Designing a minibinder against a SnoaL-like polyketide cyclase

How does a helix grip a surface made largely of alanine, glycine and leucine? That is the problem at this site on a SnoaL-like polyketide cyclase from Pseudomonadota. Nonpolar side chains offer little besides shape, while exposed backbone and scattered acidic and amide groups need hydrogen-bond partners if they are shielded from water.

The target sequence: MSDNANIQLARRWFEDVWNRRHDATVHELLHAEAVGHLEGADVHGVNEFLAARAALLGAFPDLRVTLESVIGQGDDVVVRWSATATHRGADLGLAPSNRAVGFRGISWFRFADGRIVEGWDAWNQGGLLASLQAVA

The starting minibinder, 89 residues long: DDDDVARVFFAALMYAANLPPEISAAVRDAARRIVAAPEGDKKKRKREIRRLIRKLRSYYRYYRRRDPGGVDVRNLREILRLLEKLLRR

The two are predicted to dock like this:
């Protein structure tokens, strides 16, 4: 069984960027012109990614991501993940509910020369937002 | 500041993701123009935010009459709250 280099970079992305909030890894691994296709929004480059992360962490400051499965072939890596958090912040516009929340999803990364050049996320964003709105 | 604008529009786009496609596209297109605007164009940015708010209020009133408890109404309400707060800043 061999790990490809892109699989290890995808693991490092989640651990450093989402769990440790290590901004240097964003600059190191994200191509300057990378495009992230999030649910309903494309983010272009490092600064837009950091703004997206800031909004999510501003609502869920204790967010933690667990990688459930990672598979890769060539330039592509697909990660199945889950996340836990508590709704303690207001950055998504809703007063903090203090509810524990869980998400799960799949992220697809495309690499070139050791950097992420494009990504796609699918997760239960709509359901999460609806549950927070129902208690607001 | 510019960081606040980008964060607010990302949140608005999360709520817009499942709105009817015409409305989602309107929010995405406006977000692109507003977030990309140079820092020295604050008047233009506020004009664009006001224009988007007016368009979304029209959709909000339409859907509120049709389905006042519906998910489209709730999502439009959240987007409007976010943008109106940003404009007052």
């Amino acid at each position: 069984m061999s790990d490809n280099a892109n699989i290890q970079l995808a693991r490092r992305w989640f651990e450093d960027v989402w769990n440790r909030r290590h901004d240097a890894t964003v600059h190191e691994l994200l191509h300057a012109e990378a495009v992230g296709h999030l649910e309903g929004a494309d983010v272009h480059g490092v600064n837009e990614f950091l703004a997206a992360r800031a909004a999510l962490l501003g609502a869920f400051p204790d967010l933690r991501v667990t990688l459930e499965s990672v598979i890769g072939q060539g330039d592509d890596v697909v990660v199945r993940w889950s996340a836990t958090a508590t709704h303690r912040g207001a950055d998504l516009g809703l007063a903090p509910s203090n509810r524990a929340v869980g998400f799960r999803g799949i992220s697809w990364f495309r690499f070139a020369d050791g950097r992420i050049v494009e990504g796609w996320d699918a997760w239960n964003q709509g359901g999460l937002l609806a549950s927070l709105q129902a208690v607001a | 500041d510019d960081d606040d604008v980008a964060r607010v529009f990302f949140a608005a786009l999360m709520y817009a993701a499942n709105l009817p496609p015409e409305i989602s596209a309107a929010v995405r297109d406006a977000a692109r123009r507003i977030v990309a605007a140079p820092e020295g164009d604050k008047k233009k940015r506020k004009r664009e935010i006001r224009r988007l708010i007016r368009k979304l209020r029209s959709y909000y009133r339409y859907y509120r009459r049709r389905d006042p408890g519906g998910v489209d109404v709730r999502n439009l309400r959240e987007i409007l709250r976010l943008l109106e707060k940003l404009l007052r800043r």

All structures here, and all gains or losses in binding, are computed rather than measured.

At the start, binder helix 1 lies against the target helix bearing A51 to L56, the loop around target L92, and the target helix bearing Q125 to Q133. Binder helix 2 reaches target H44 and E48, and helix 4 reaches target G93 and Q133. Substitutions are always in the binder, and each mutant is built from and compared with the baseline, the best design so far.

We begin with M14H+Y15V+R28Y+R74Q. Binder M14 sits among target L56, L92, W123, Q125 and L129, and binder Y15 hydrogen-bonds to the target L92 backbone while resting on L129 and Q133. The arginines only graze target G40 and Q133, respectively. The mutant scores far below the baseline and cannot be placed reliably on the target. Lost packing at positions 14 and 15 is a plausible cause, though no substitution is isolated.

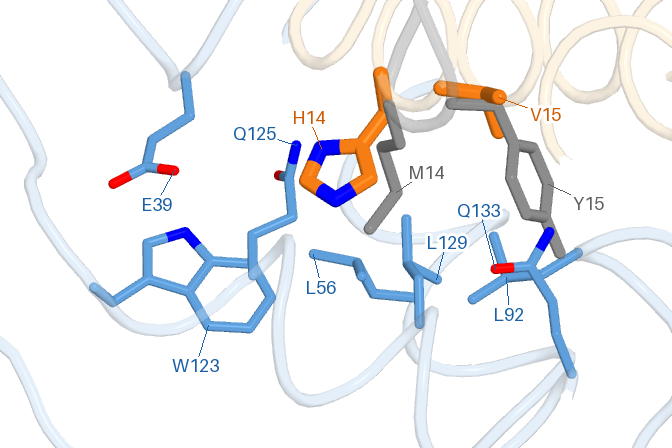
M14H and Y15V overlaid on the earlier pose near target L56, L92 and L129, with old side chains gray, new ones orange and target residues blue. Throughout, dashed lines are the polar contacts of just the one model drawn; the text goes by what most predictions agree on, which may be fewer bonds.

F10Y+R32W alters a ring that lies against target L38, A52, A55 and L56, and a helix 2 arginine that hydrogen-bonds to target H44 and forms a salt bridge with E48. Predicted binding is greatly reduced, and the binder's position becomes uncertain. A hydroxyl forced into a nonpolar patch could be responsible, as could the loss of the charge pair.

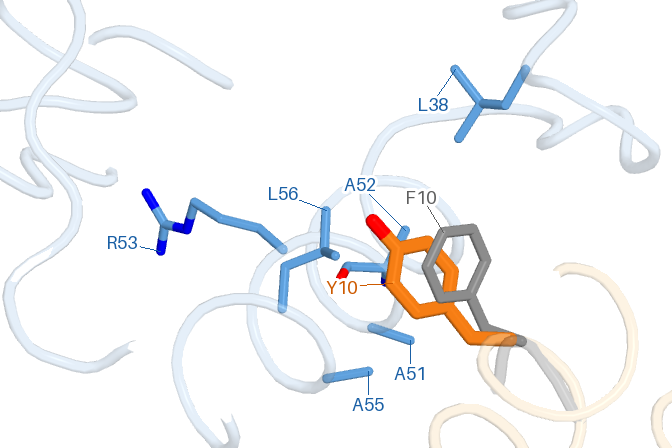
F10Y overlaid on the earlier pose, with target L38, A52, A55 and L56.

In R32H+R74Y, the same partner of target H44 and E48 becomes histidine, and the helix 4 arginine that grazes target Q133 becomes tyrosine. Predicted affinity is much lower, with no dependable structure to inspect. Both mutants lacking binder R32 fare badly, which suggests that its reach and charge matter, although neither changes it alone.

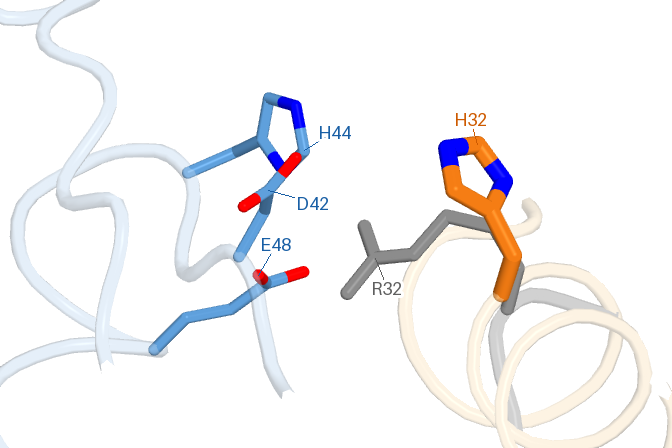
R32H overlaid on the earlier pose, beside target D42, H44 and E48.

A11V+V71Q changes a helix 1 alanine that touches target L92 and a helix 4 valine with no consistent partner. This mutant is predicted to bind better and becomes the baseline. Binder V11 still meets target L92, binder Q71 gains a hydrogen bond to target Q133, and binder R7 leaves target A51. Fuller packing against the leucine, the new polar link, or both may explain the gain.

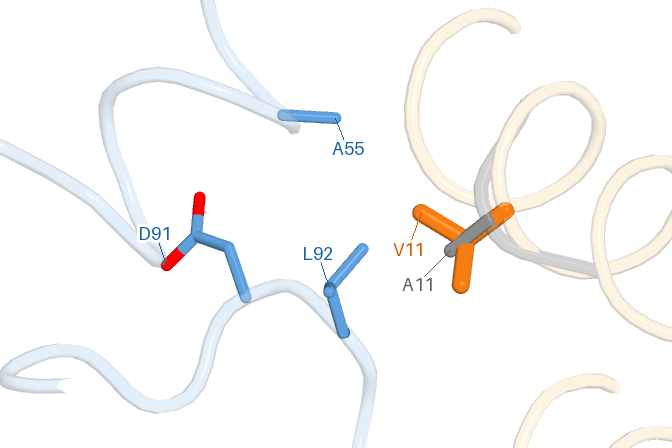
A11V with target A55, D91 and L92.

Now consider A6L+R7N+L13R+R74G. Binder R7 lies across target A54 and A55 and pairs with D91, while binder L13 rests on target A41. Binder A6 and R74 only brush target A51 and Q133, respectively. The combination scores far below the baseline and yields no trustworthy pose. Asparagine lacks arginine's length and charge, making R7N a suspect, but the four effects cannot be separated.

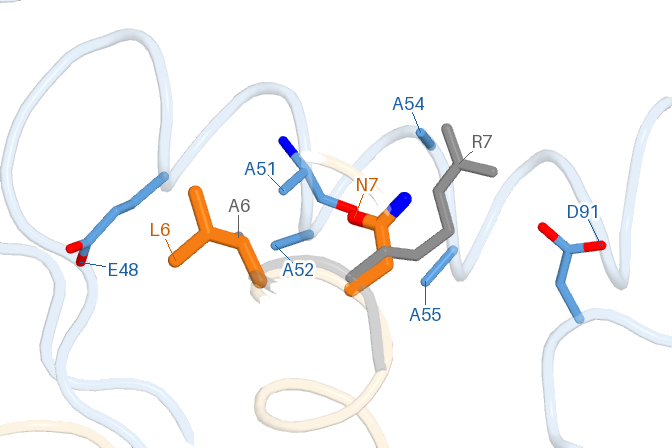
R7N and A6L overlaid on the earlier pose, near target A51, A54, A55 and D91.

R28H replaces a helix 2 arginine that scarcely reaches target G40. Predicted binding is reduced. The binder is modelled in a different pose, where its H28 hydrogen-bonds to target S69 and lies against I71 and R80. These contacts belong to another arrangement, so they cannot be read as additions to the existing interface. The arginine's faint contact does not explain the loss.

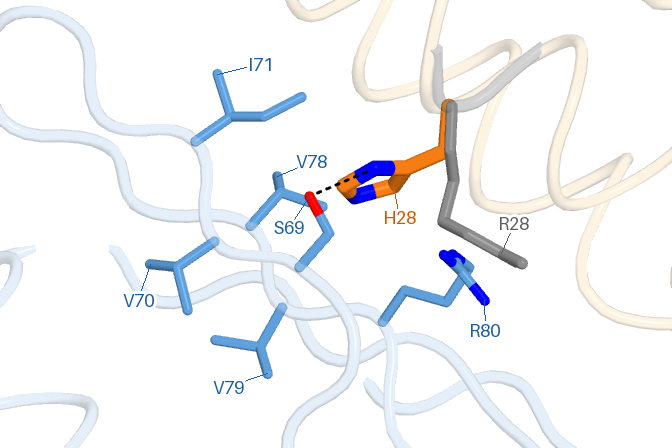
R28H with the old binder laid onto the new pose, near target S69, I71 and R80.

A6L+L13R+Y15H+E78I revisits the alanine near target A51, the leucine on target A41 and the tyrosine bonded to the target L92 backbone. It also replaces a helix 4 glutamate that skims target G93, L94 and Q133. Predicted affinity is higher, and all four substitutions are carried forward.

Binder L6 now covers target N47 and A51. Binder R13 keeps target A41 and adds a hydrogen bond to the D42 backbone. Binder H15 retains the bond to target L92 while touching L94 and L129, and binder I78 settles on target G93, L94 and Q133. In exchange, binder F10 loses target A55, and binder M14 loses target W123 and its backbone bond to Q125. Broader nonpolar coverage may drive the gain, but no single substitution can be credited. Since A6L and L13R are accepted here, their earlier poor showing more likely reflects R7N or R74G.

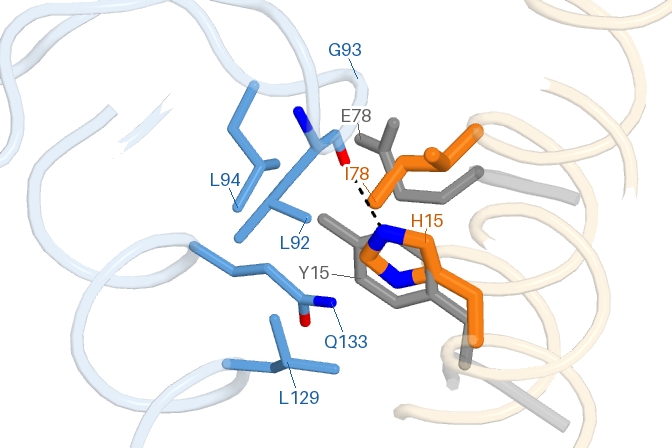
Y15H and E78I with target L92, G93, L94, L129 and Q133.

L6Y+R7Y+F10N+H15V runs along helix 1. The leucine touches target N47 and A51; the arginine, target A54, A55 and D91; the phenylalanine, now target L38, A41, V43 and A52; and the histidine, target L92, L94 and L129. The mutant is predicted to bind far worse, and no clear docking emerges. Reshaping so much of the contact face probably destroys its fit.

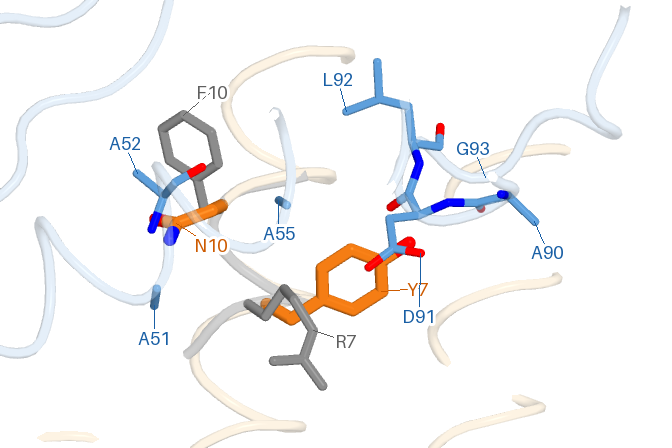
R7Y and F10N overlaid on the earlier pose, near target A52, A55, D91 and L92.

M14H, on its own, replaces the methionine lying among target L56, L92, Q125 and L129. It scores far below the baseline. Histidine keeps target Q125 and L129 but loses L56 and L92. A flexible nonpolar chain can apparently fit among these leucines in a way that a rigid, polar ring cannot.

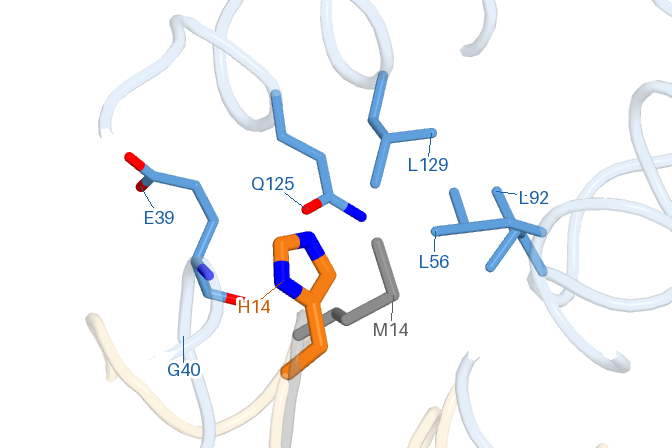
M14H among target L56, L92, Q125 and L129.

L6T+F10N puts smaller, polar residues in place of the leucine on target N47 and A51 and the ring on target L38, A41, V43 and A52. Predicted affinity is sharply lower. The threonine hardly reaches target A51, the asparagine contacts only that alanine, and binder R7 loses target A54. Uncovering the nonpolar patch beneath the ring is probably a major cost, though the leucine may count too.

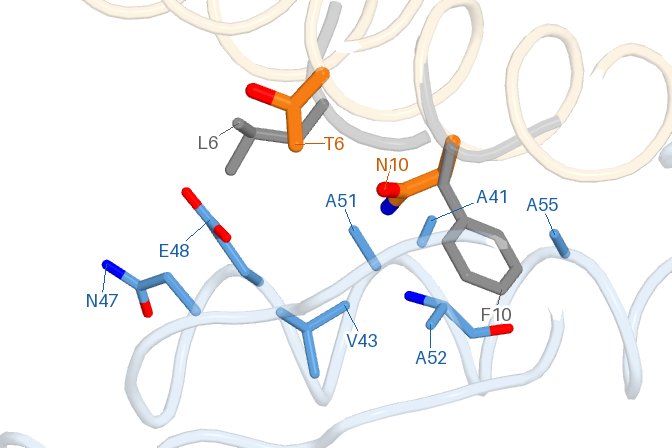
F10N and L6T with target A41, V43, N47, A51 and A52.

N75K changes a helix 4 asparagine that hydrogen-bonds to target Q133. Predicted binding is essentially unchanged, and the baseline stays. The lysine merely grazes target Q133, and binder Q71 loses its bond to that residue as well. These hydrogen bonds seem to contribute little, perhaps because water is an equally good partner.

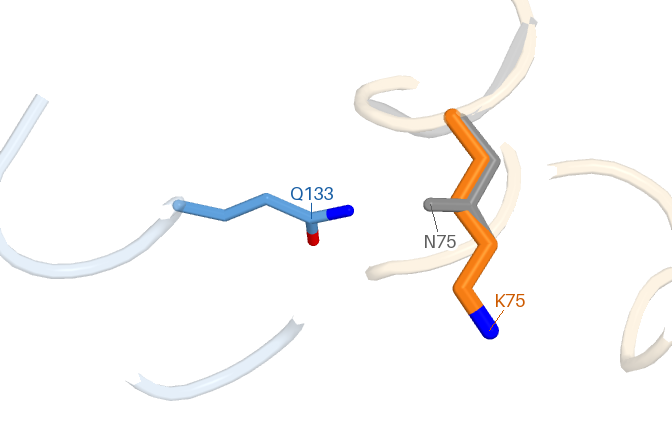
N75K beside target Q133.

In L6H+N18K+R74K+I78V, the outgoing leucine rests on target N47 and A51, and the isoleucine on target G93, L94 and Q133. Binder N18 and R74 lightly touch target G126 and Q133, respectively. The mutant scores below the baseline. Binder H6 shifts to target E48 and binder V78 loses target Q133, while neither lysine makes a firm contact. Thinner packing at positions 6 and 78 is a reasonable, unproven explanation.

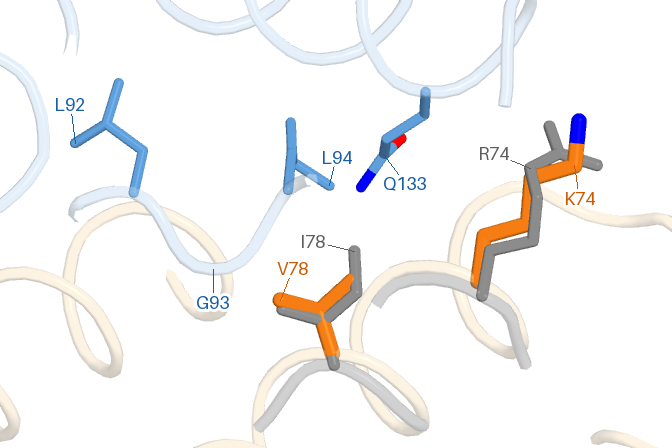
I78V and R74K with target G93, L94 and Q133.

N18D turns the helix 1 amide that brushes target G126 into a carboxylate. Predicted affinity is about the same, so the asparagine is retained. Aspartate makes the same glancing contact, presumably leaving its charge in water.

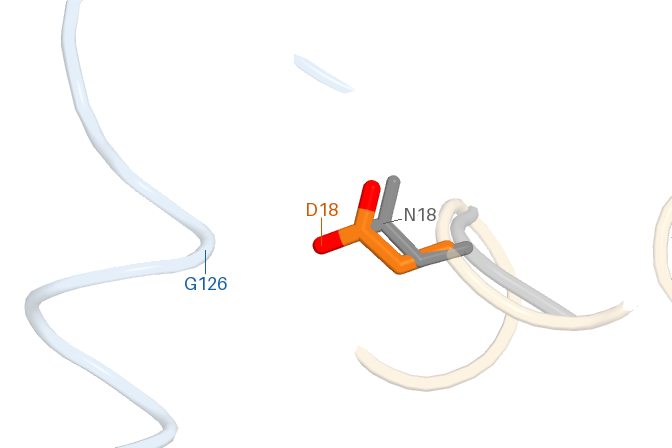
N18D beside target G126.

L6S+R81I replaces the leucine on target N47 and A51 and a helix 4 arginine at the fringe of target G93. The pair is predicted to bind worse. Serine only skims target E48 and A51, and isoleucine finds no lasting partner. This fits a useful packing role for binder L6, although removing the arginine may also matter.

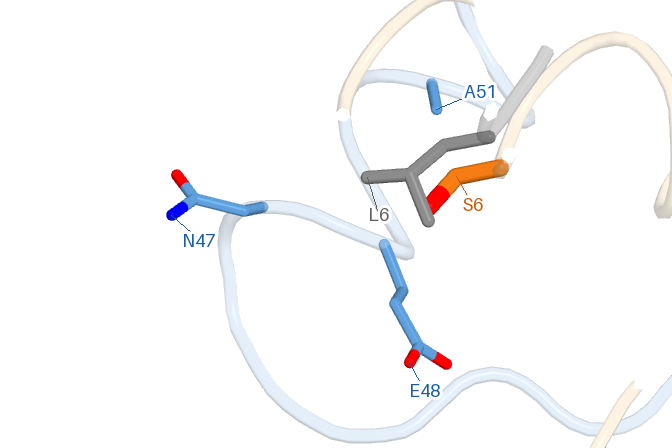
L6S with target N47, E48 and A51.

R7G+M14I removes the side chain spanning target A54, A55 and D91 and puts a branched one in place of the methionine on target L56, L92, Q125 and L129. Predicted binding is reduced. Glycine just grazes target A51, and isoleucine, like histidine before it, misses target L56 and L92, though binder F10 regains target A55. Position 14 seems to need reach as well as nonpolar character, but glycine may also weaken the helix.

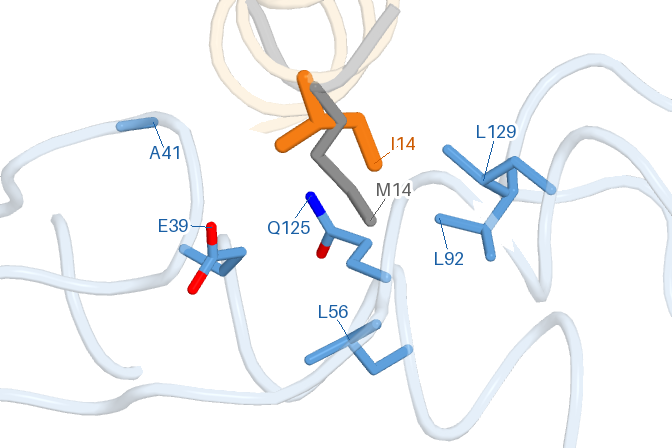
M14I among target L56, L92, Q125 and L129.

V35I adds a carbon to a helix 2 residue that scarcely meets target E48. The mutant scores above the baseline and replaces it. Isoleucine still only grazes target E48, while binder N18 gains a hydrogen bond to the target G126 backbone and binder R7 loses target A54. The local contact does not explain the gain; a small shift in how the binder sits might.

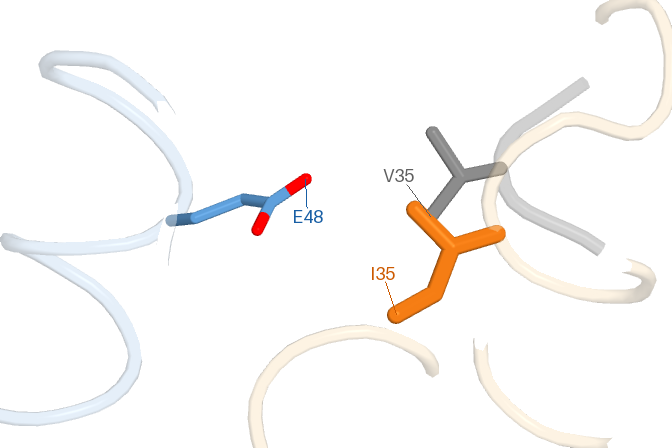
V35I beside target E48.

L6Y+V11I+M14S+N18D acts on this new baseline. Here the leucine touches target N47, E48 and A51, the valine target L92, and the methionine target L56, L92, Q125 and L129, while the asparagine bonds to target G126. Predicted affinity is far lower. Serine hydrogen-bonds to target Q125 but abandons the leucines, tyrosine loses target A51, and aspartate loses the backbone bond. Isoleucine adds target A55, binder R7 gains target A54 and the D91 salt bridge, and binder Q71 reaches target A130. These additions do not compensate, probably in large part because the methionine's packing is gone.

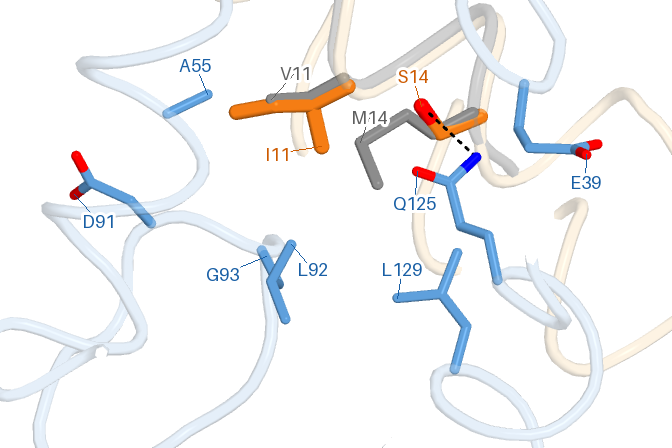
M14S and V11I with target A55, L92, Q125 and L129.

R7A shortens an arginine whose only steady partner in this baseline is target A55. Predicted binding is greatly reduced. Alanine barely reaches target A51, and hydrogen bonds vanish farther along the helix, from binder H15 to target Q133 and from binder N18 to target G126. The arginine's direct contact hardly accounts for so large a loss. Its length, or its charge near target D91, may help seat the whole helix.

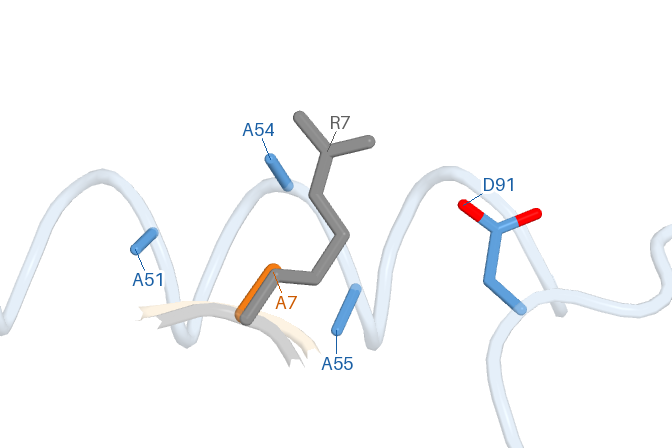
R7A with target A51, A54, A55 and D91.

The best design overall is the V35I mutant, which carries A6L+A11V+L13R+Y15H+V35I+V71Q+E78I relative to the start. It is predicted to bind far better than the starting design, and its interface is modelled with confidence.

Its sequence: DDDDVLRVFFVARMHAANLPPEISAAVRDAARRIIAAPEGDKKKRKREIRRLIRKLRSYYRYYRRRDPGGQDVRNLRIILRLLEKLLRR

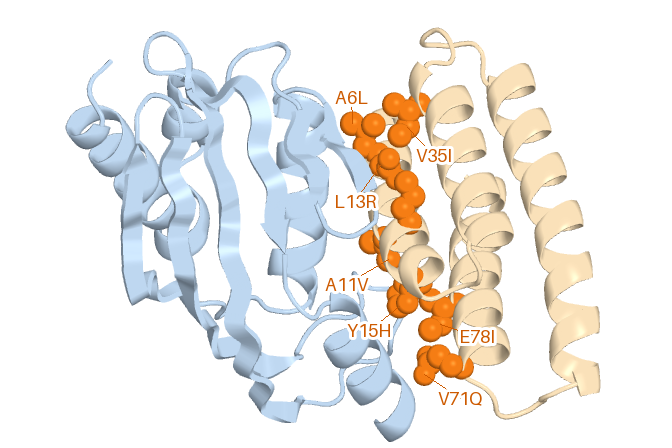
The whole final complex, with the target pale blue, the binder pale orange and side chains that differ from the start shown as orange spheres.

For this target, the predictions favor an interface carried by binder helix 1. They favor phenylalanine at position 10, covering target L38, A41, V43, A52, A55 and L56, and a long, flexible methionine at 14, reaching target L56, L92 and L129. Arginine is preferred at 7 despite its modest contacts. Single substitutions support the choices at 7 and 14, along with isoleucine at 35, whereas the case for 10 rests on combinations.

Around this core, combined substitutions favor nonpolar side chains at binder positions 6, 11 and 78, arginine at 13 and histidine at 15 to hydrogen-bond with the target backbone, and probably keeping arginine at 32. The hydrogen bonds from binder Q71 and N75 to target Q133 appear dispensable. The predictions argue against polar replacements at 10, shorter or polar ones at 14, trimming the side chains at 6 or 7, and histidine at 28. Above all, they disfavor giving up central nonpolar packing in exchange for an extra polar contact.